Designing a helical minibinder against a DUF3168 domain protein

The starting design is a 63-residue minibinder whose two helices lie against a set of strands and loops on the target, a DUF3168 domain-containing protein from Bacillales. Nothing here has been made or tested in a laboratory, so every structure and every effect on binding is a prediction.

Target sequence: MRTALFELQKALFQRLSNDAALSSKVGNRIYDAVPENTPFPYLSIGEPTMRVFDTKSSFGENIVLSIHCWSAYQGKKEAFEILNLILESLSGPPLQIGGGFKLQDFRREQMNVIIDIDGKTKHGILELRFYINN

Starting binder sequence: NEEELAELERLKGLVIYYKKRQKRLSGEAYRTGDPEIRRQSYRAMRKYISYLFQWSRLKKRLQ

Predicted complex (target, then binder):
């Protein structure tokens, strides 16, 4: 049973952690599990899941994964800026996914910034779909 | 109406509950490195997001 779920998450973490423009906004605060009392802004990389495993020839994986941003900026501007920096970072050279997997393409499924329950925190959500061959 | 206002309060309670839960689990997963705790934090995150969107939509409709 061979899947790229974990290797994709690792590759994303490495690309984003090494991006200078993104680091200027979030520092090193990129996590798959977020420490308590982490200052804003920060990112977390969600669990990848396989959604539609189509298709007729069944040669690859479609993996969906969300990247979350939290910001205390007054307004949605900072969160949207950070989400755009993530997209710019991923639009460079194809991610090098370990384990012999090859990224063919990715697409933005959704991009939202919502005001959290406290009326002050901005929660940015970037949902991505990755097409991966073995 | 009052039924919709009561639903808004119920959703708010669920958002607060799952937000706190995912934050606690995420911090514990960070400290321990335990993959089972990390999976629990991801599940709590999905619940929090789902209820947050539901709450936000209802709140906008009642404005």

Along the binder's first helix, Lys12, Val15 and Ile16 gather around target Ile117, and Lys19 forms a salt bridge with target Asp116. Farther along, binder Ser26, Gly27, Tyr30 and Arg31 meet the target stretch from Tyr31 to Glu36. On the second helix, Tyr42 and Arg46 address target Glu47. Binder Met45, Tyr48, Ile49, Leu52 and Phe53 then cover a strand surface made of target His68, Trp70, Ile114, His123 and Ile125, and binder Trp55 returns to Ile117.

Each variant is built on the running best and compared with it, beginning with this design. All mutations are in the binder.

1. Leu52→Met ranks about level with the starting design, which stays the running best. Leucine, on the second helix, rests against target Ile114 and Asp116. The longer, more flexible methionine keeps both and also reaches Ile117, while binder Tyr48 loses touch with target His123. The two greasy side chains seem to do much the same job.

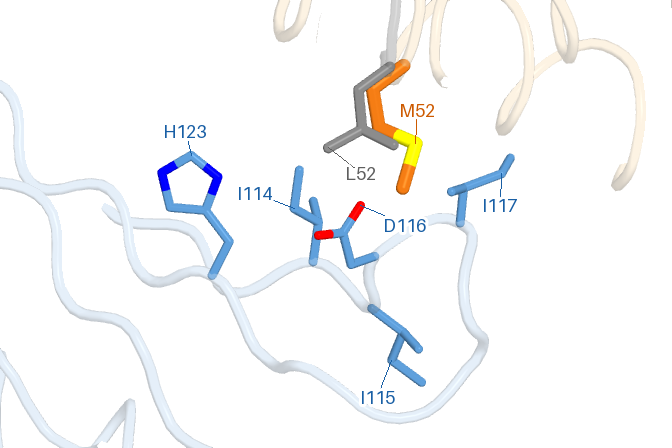
Leu52→Met beside target Ile114, Asp116 and Ile117, with the old side chain in gray, the new one in orange and target residues in blue. Each close-up shows one of several predicted models, with close polar atoms joined by dashes; the text follows the consensus of the predictions, so the two can differ.

2. Gly27→Arg is computed to be unfavorable and is dropped. The glycine, in the first helix, makes a backbone-to-backbone hydrogen bond with target Val34. Arginine gives that up for a salt bridge with target Glu36, but binder Arg31 loses its own bridge to that glutamate, and binder Tyr30 leaves target Ala33. A likely reading is that glycine lets the helix come close to this loop, and a borrowed salt bridge cannot pay for disturbing the fit.

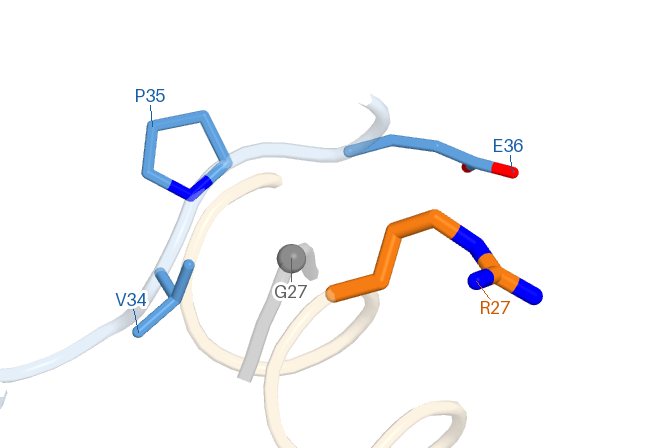
Gly27→Arg with target Val34, Pro35 and Glu36.

3. With Lys19→Arg and Gly27→Arg together, the modelled interaction gets weaker, and neither is kept. Position 19 trades its salt bridge with target Asp116 for contact with target Trp70. Arg27 again lacks the backbone bond to target Val34, and this time it lies against Glu36 without forming a bridge, while binder Arg31 loses its bridge too. Since Gly27→Arg is unfavorable alone, we learn little about Arg19.

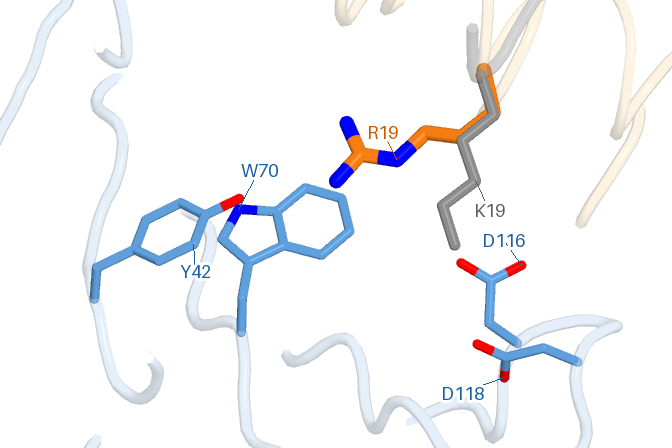
Lys19→Arg with target Trp70, Asp116 and Asp118.

4. The pair Ile16→Leu and Arg38→Ser is inferior by the score and is set aside. Isoleucine sits against target Ile117, which leucine only grazes. On the second helix, Arg38 just brushes target Asp32, whereas serine contacts Glu47. The whole binder settles differently: its Ser26 swaps target Val34 for Glu47 and its Tyr42 picks up Thr49 and Glu127, while its Lys19 and Tyr30 lose their packing against Asp116 and Pro35, respectively. We cannot pin the result on either mutation.

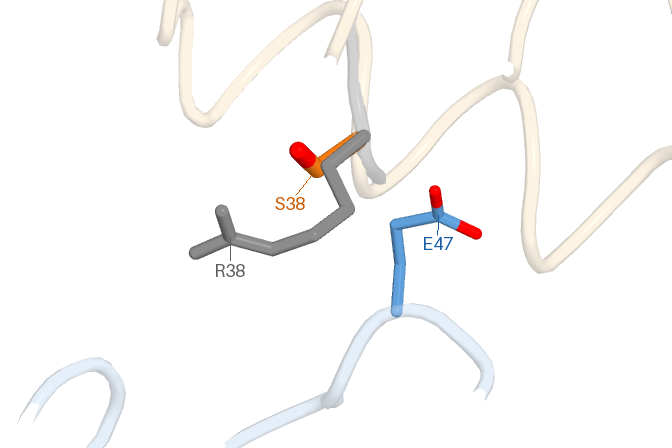
Arg38→Ser near target Glu47, with the old binder laid onto the new pose.

5. Ser26→Gly with Arg39→Lys leaves the ranking essentially unchanged, so the running best stands. Serine hydrogen-bonds to the backbone of target Val34, while glycine only skims Ala33 and Val34. Neither residue at position 39 holds a lasting contact, and binder Lys19 gains a salt bridge with target Asp118. The serine's bond appears dispensable in this combination, though the new bridge may mask a cost.

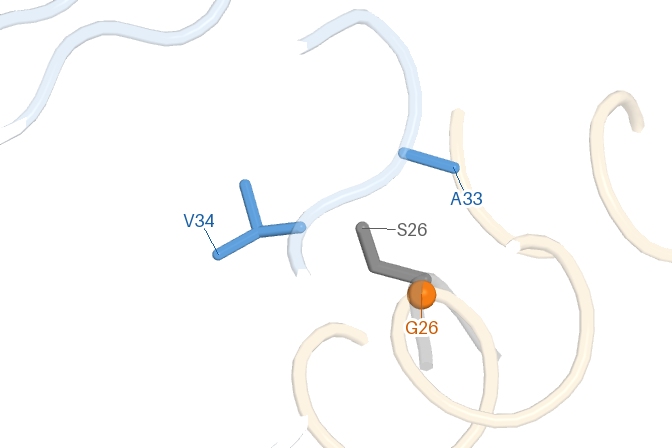
Ser26→Gly beside target Ala33 and Val34.

6. Arg31→Asn makes no real difference to the score and is not carried forward. The short, neutral asparagine gives up the salt bridge with target Glu36 and finds no other partner, while binder Met45 gains contact with target His68. The bridge probably contributes little, as is common for charge pairs that compete with water.

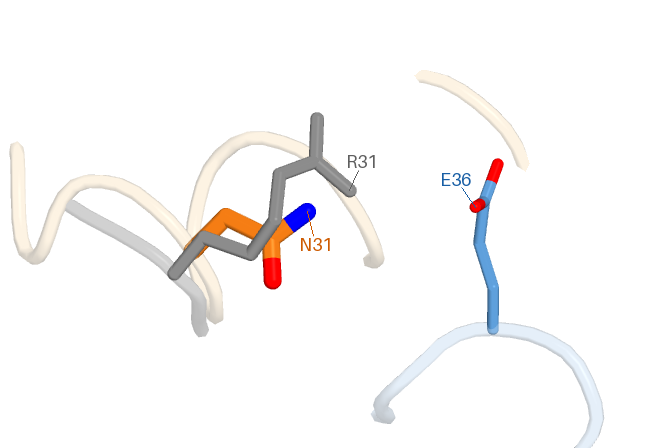
Arg31→Asn near target Glu36.

7. Tyr30→Arg combined with Tyr42→Gln ranks lower, and both tyrosines stay. Tyr30 covers target Tyr31, Ala33 and Pro35. Arginine keeps the last two and adds a hydrogen bond to the Ala33 backbone. Gln42 still lies over target Gly46 and Glu47, but exchanges the tyrosine's hydrogen bond to Gln9 for one to the Glu47 backbone. Binder Arg31 also loses its bridge, and Lys19 its packing against target Asp116. The new bonds apparently do not replace two broad rings, though we cannot divide the cost between them.

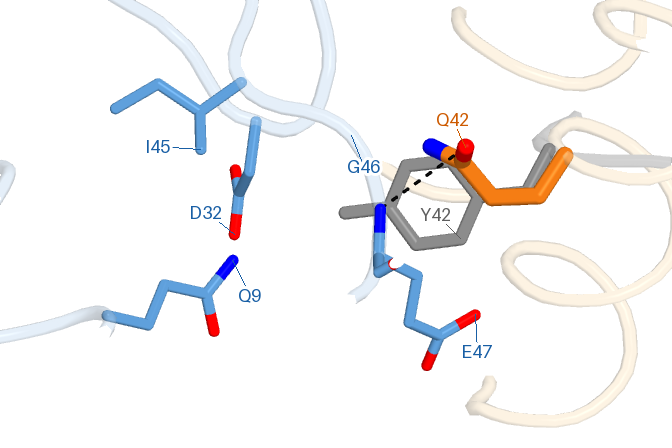
Tyr42→Gln with target Gln9, Gly46 and Glu47.

8. Tyr30→Val on its own is unfavorable in the computation and is discarded. Valine still touches target Ala33 and Pro35 but no longer reaches Tyr31, and nothing else in the contacts changes. That suggests the large ring is useful for spanning this stretch. Valine is also a poorer helix former, which may add to the penalty.

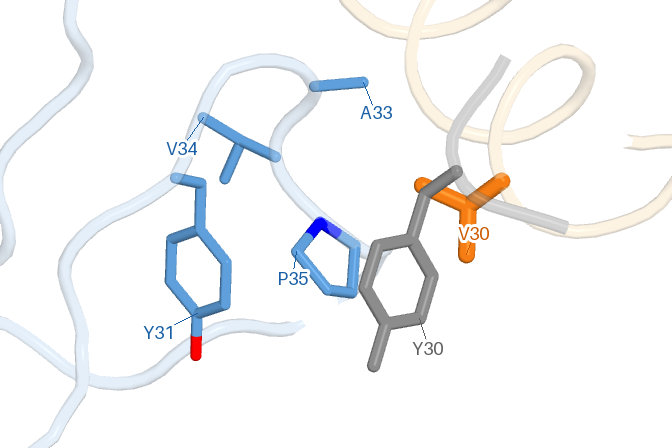
Tyr30→Val with target Tyr31, Ala33 and Pro35.

9. Lys19→Arg together with Leu52→Tyr is superior by the score, and this variant becomes the running best. Arg19 keeps the salt bridge with target Asp116 and also leans on Trp70, a pairing that suits its flat, charged guanidinium group. Tyr52 retains target Ile114 and moves from Asp116 to Ile115, hydrogen-bonding to its backbone. Binder Arg38 and Met45 gain target Asp32 and His68, while binder Lys12, Tyr48 and Phe53 lose Ile117, His123 and Ile125, respectively. Both mutations are chemically plausible, and this variant cannot separate their contributions.

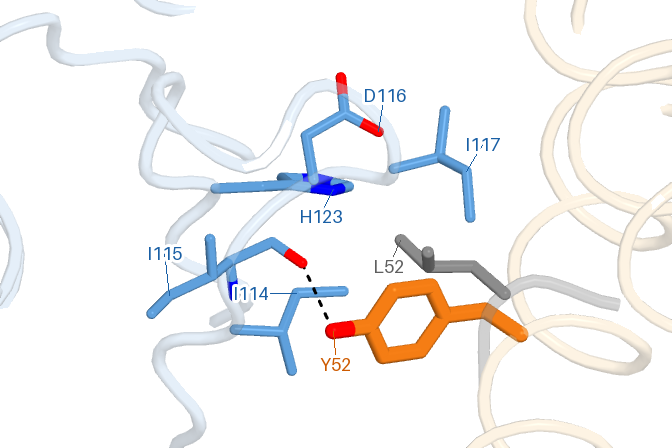
Leu52→Tyr with target Ile114, Ile115 and Asp116.

10. Ala29→Ser plus Tyr42→Glu weakens the modelled interaction, and the pair is left behind. Position 29, on the first helix, has only glancing contact with target Ala33 either way. Glu42 remains over target Gly46 and Glu47 and bonds to the Glu47 backbone, and binder Arg38 gains contacts with target Ile45 and Glu47. Even so, a ring has been lost and a negative charge placed beside an acidic residue. That is the likelier cause, although Tyr42 is not changed alone.

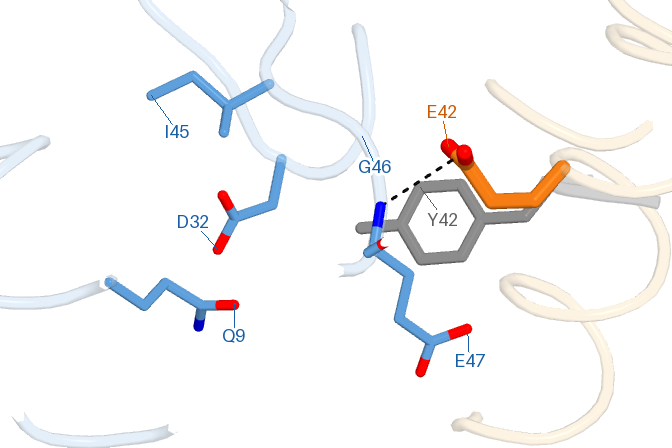
Tyr42→Glu with target Gly46 and Glu47.

11. Gly13→Ala is computed to be about neutral and is not adopted. This first-helix position has no persistent contact with the target before or after, though neighboring Lys12 regains target Ile117. Alanine generally steadies a helix more than glycine does, but no such benefit shows in the ranking.

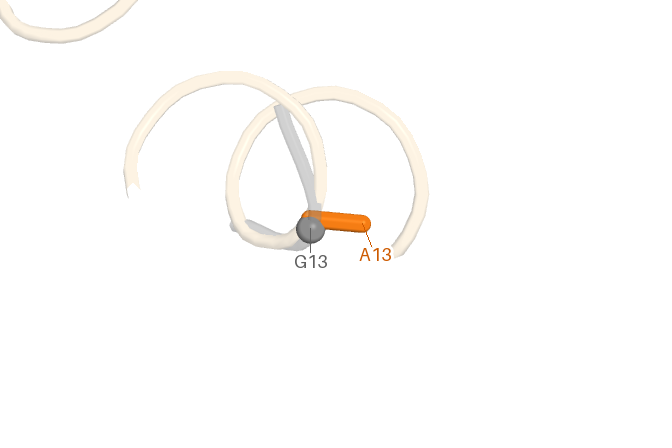
Gly13→Ala, with no target residue near enough to be drawn.

12. Ser26→Leu ranks far lower, so serine stays. Leucine cannot make the hydrogen bond to the backbone of target Val34 and hardly meets that residue at all. Binder Tyr30 loses target Ala33, and at the other end of the interface binder Val15 loses Ile117 and Tyr52 its bond to Ile115, although Tyr48 gains Ile114. Glycine was tolerated here in variant 5, so the missing bond is probably not the whole explanation. A bulky nonpolar group facing polar backbone may unsettle the way the helices sit.

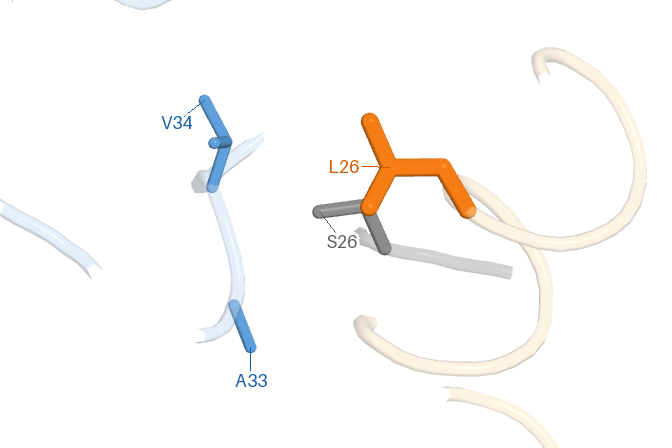
Ser26→Leu beside target Ala33 and Val34.

13. Arg19→Met with Trp55→Phe is inferior by the score and goes no further. Methionine abandons both the salt bridge with target Asp116 and the contact with Trp70, turning to Ile117 instead. Phe55 touches Ile117 as the tryptophan does, and binder Lys12 returns to it as well. The lost charge pair is the obvious suspect, but the smaller ring at position 55 may share the responsibility.

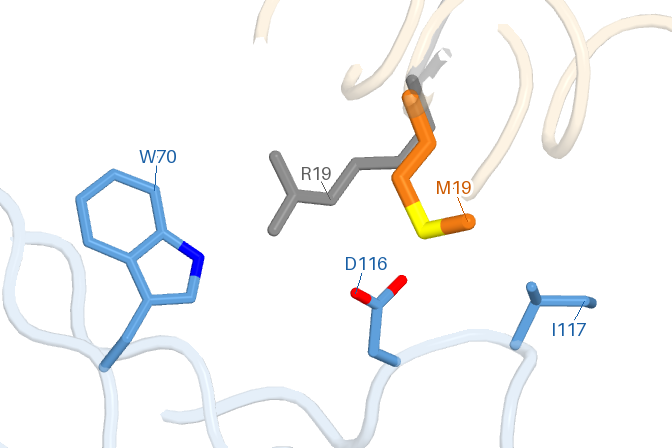
Arg19→Met with target Trp70, Asp116 and Ile117.

14. For Glu2→Asp the score is practically the same, and the running best is unchanged. The residue sits at the start of the first helix, and neither version engages the target. Shortening a side chain there while keeping its charge leaves the contacts as they were.

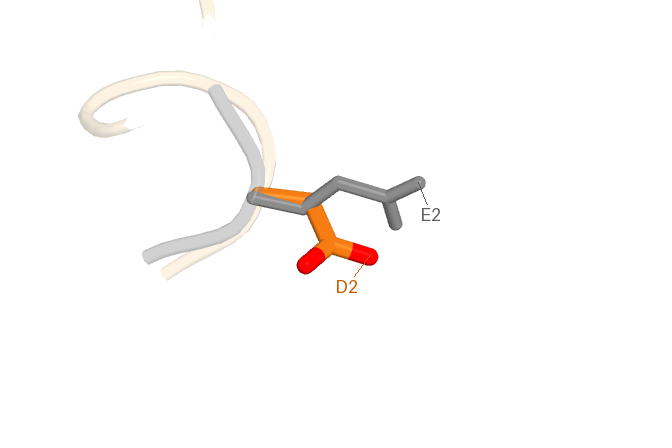
Glu2→Asp, with no target residue close enough to appear.

15. With Ser26→Asn the modelled interaction gets stronger, and we have a new running best. Asparagine preserves the hydrogen bond to the backbone of target Val34 and also fits against Ala33 and Val34. Its amide seems to fill more space than serine while still offering the backbone a polar partner, which leucine could not. Binder Arg38 gains a salt bridge with target Glu47, and Tyr48 gains Ile114. Binder Val15 and Ile16 release target Ile117, and Tyr52 no longer rests against Ile115, so those contacts appear expendable.

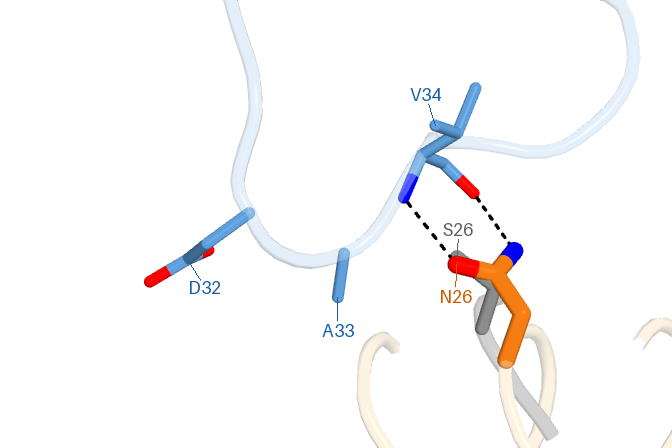
Ser26→Asn with target Asp32, Ala33 and Val34.

16. Tyr52→Met is computed to be strongly unfavorable, and the tyrosine is retained. Both side chains contact target Ile114, but with methionine, binder Tyr48 loses Ile114 and Met45 loses His68, while Val15 regains Ile117. These shifts only partly explain so large a drop. The rigid ring may help seat the second helix on the strands. Since methionine and leucine were level in variant 1, the result also suggests that tyrosine contributed to the gain in variant 9.

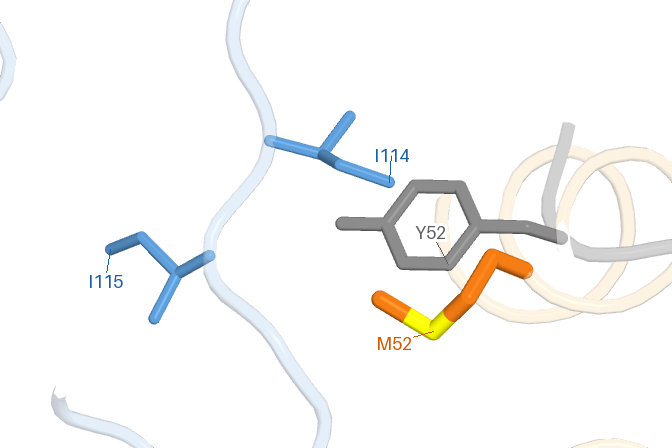
Tyr52→Met beside target Ile114 and Ile115.

The overall best is variant 15, carrying Lys19→Arg, Ser26→Asn and Leu52→Tyr. It ranks far higher than the starting design, and its interface is predicted with confidence.

Final binder sequence: NEEELAELERLKGLVIYYRKRQKRLNGEAYRTGDPEIRRQSYRAMRKYISYYFQWSRLKKRLQ

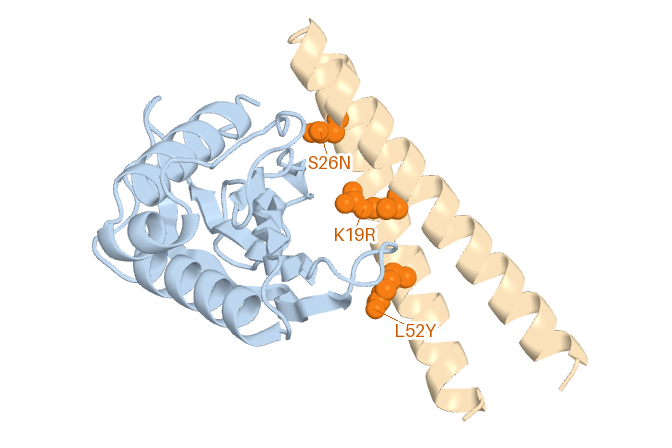
The whole final complex, with the target in pale blue, the binder in pale orange and the side chains that differ from the start as orange spheres.

So what does this target want? At its Ala33 to Pro35 loop, the predictions favor a close fit: glycine at binder position 27, a compact hydrogen-bonding side chain at 26, with asparagine the best of those tried, and a broad ring at 30. On its strands they favor tyrosine at binder position 52, joining Tyr48 and Phe53 around target Ile114. Binder Met45 and Ile49 complete that largely hydrophobic patch, though neither is varied here.

The acidic residues appear to suit positive partners, with binder Arg19 at target Asp116 and Trp70, and binder Arg38 between target Asp32 and Glu47. Binder Tyr42 covers target Gly46 and Glu47. Variants that remove the charge at 19 or 38, or the ring at 42, all rank lower, but each carries a second mutation, so this evidence is less direct.

The predictions argue against leucine at binder position 26, arginine at 27, valine at 30 and giving up the ring at 52. They also offer little reward for conservative changes away from the interface, or for a new salt bridge or hydrogen bond that comes at the expense of a close fit.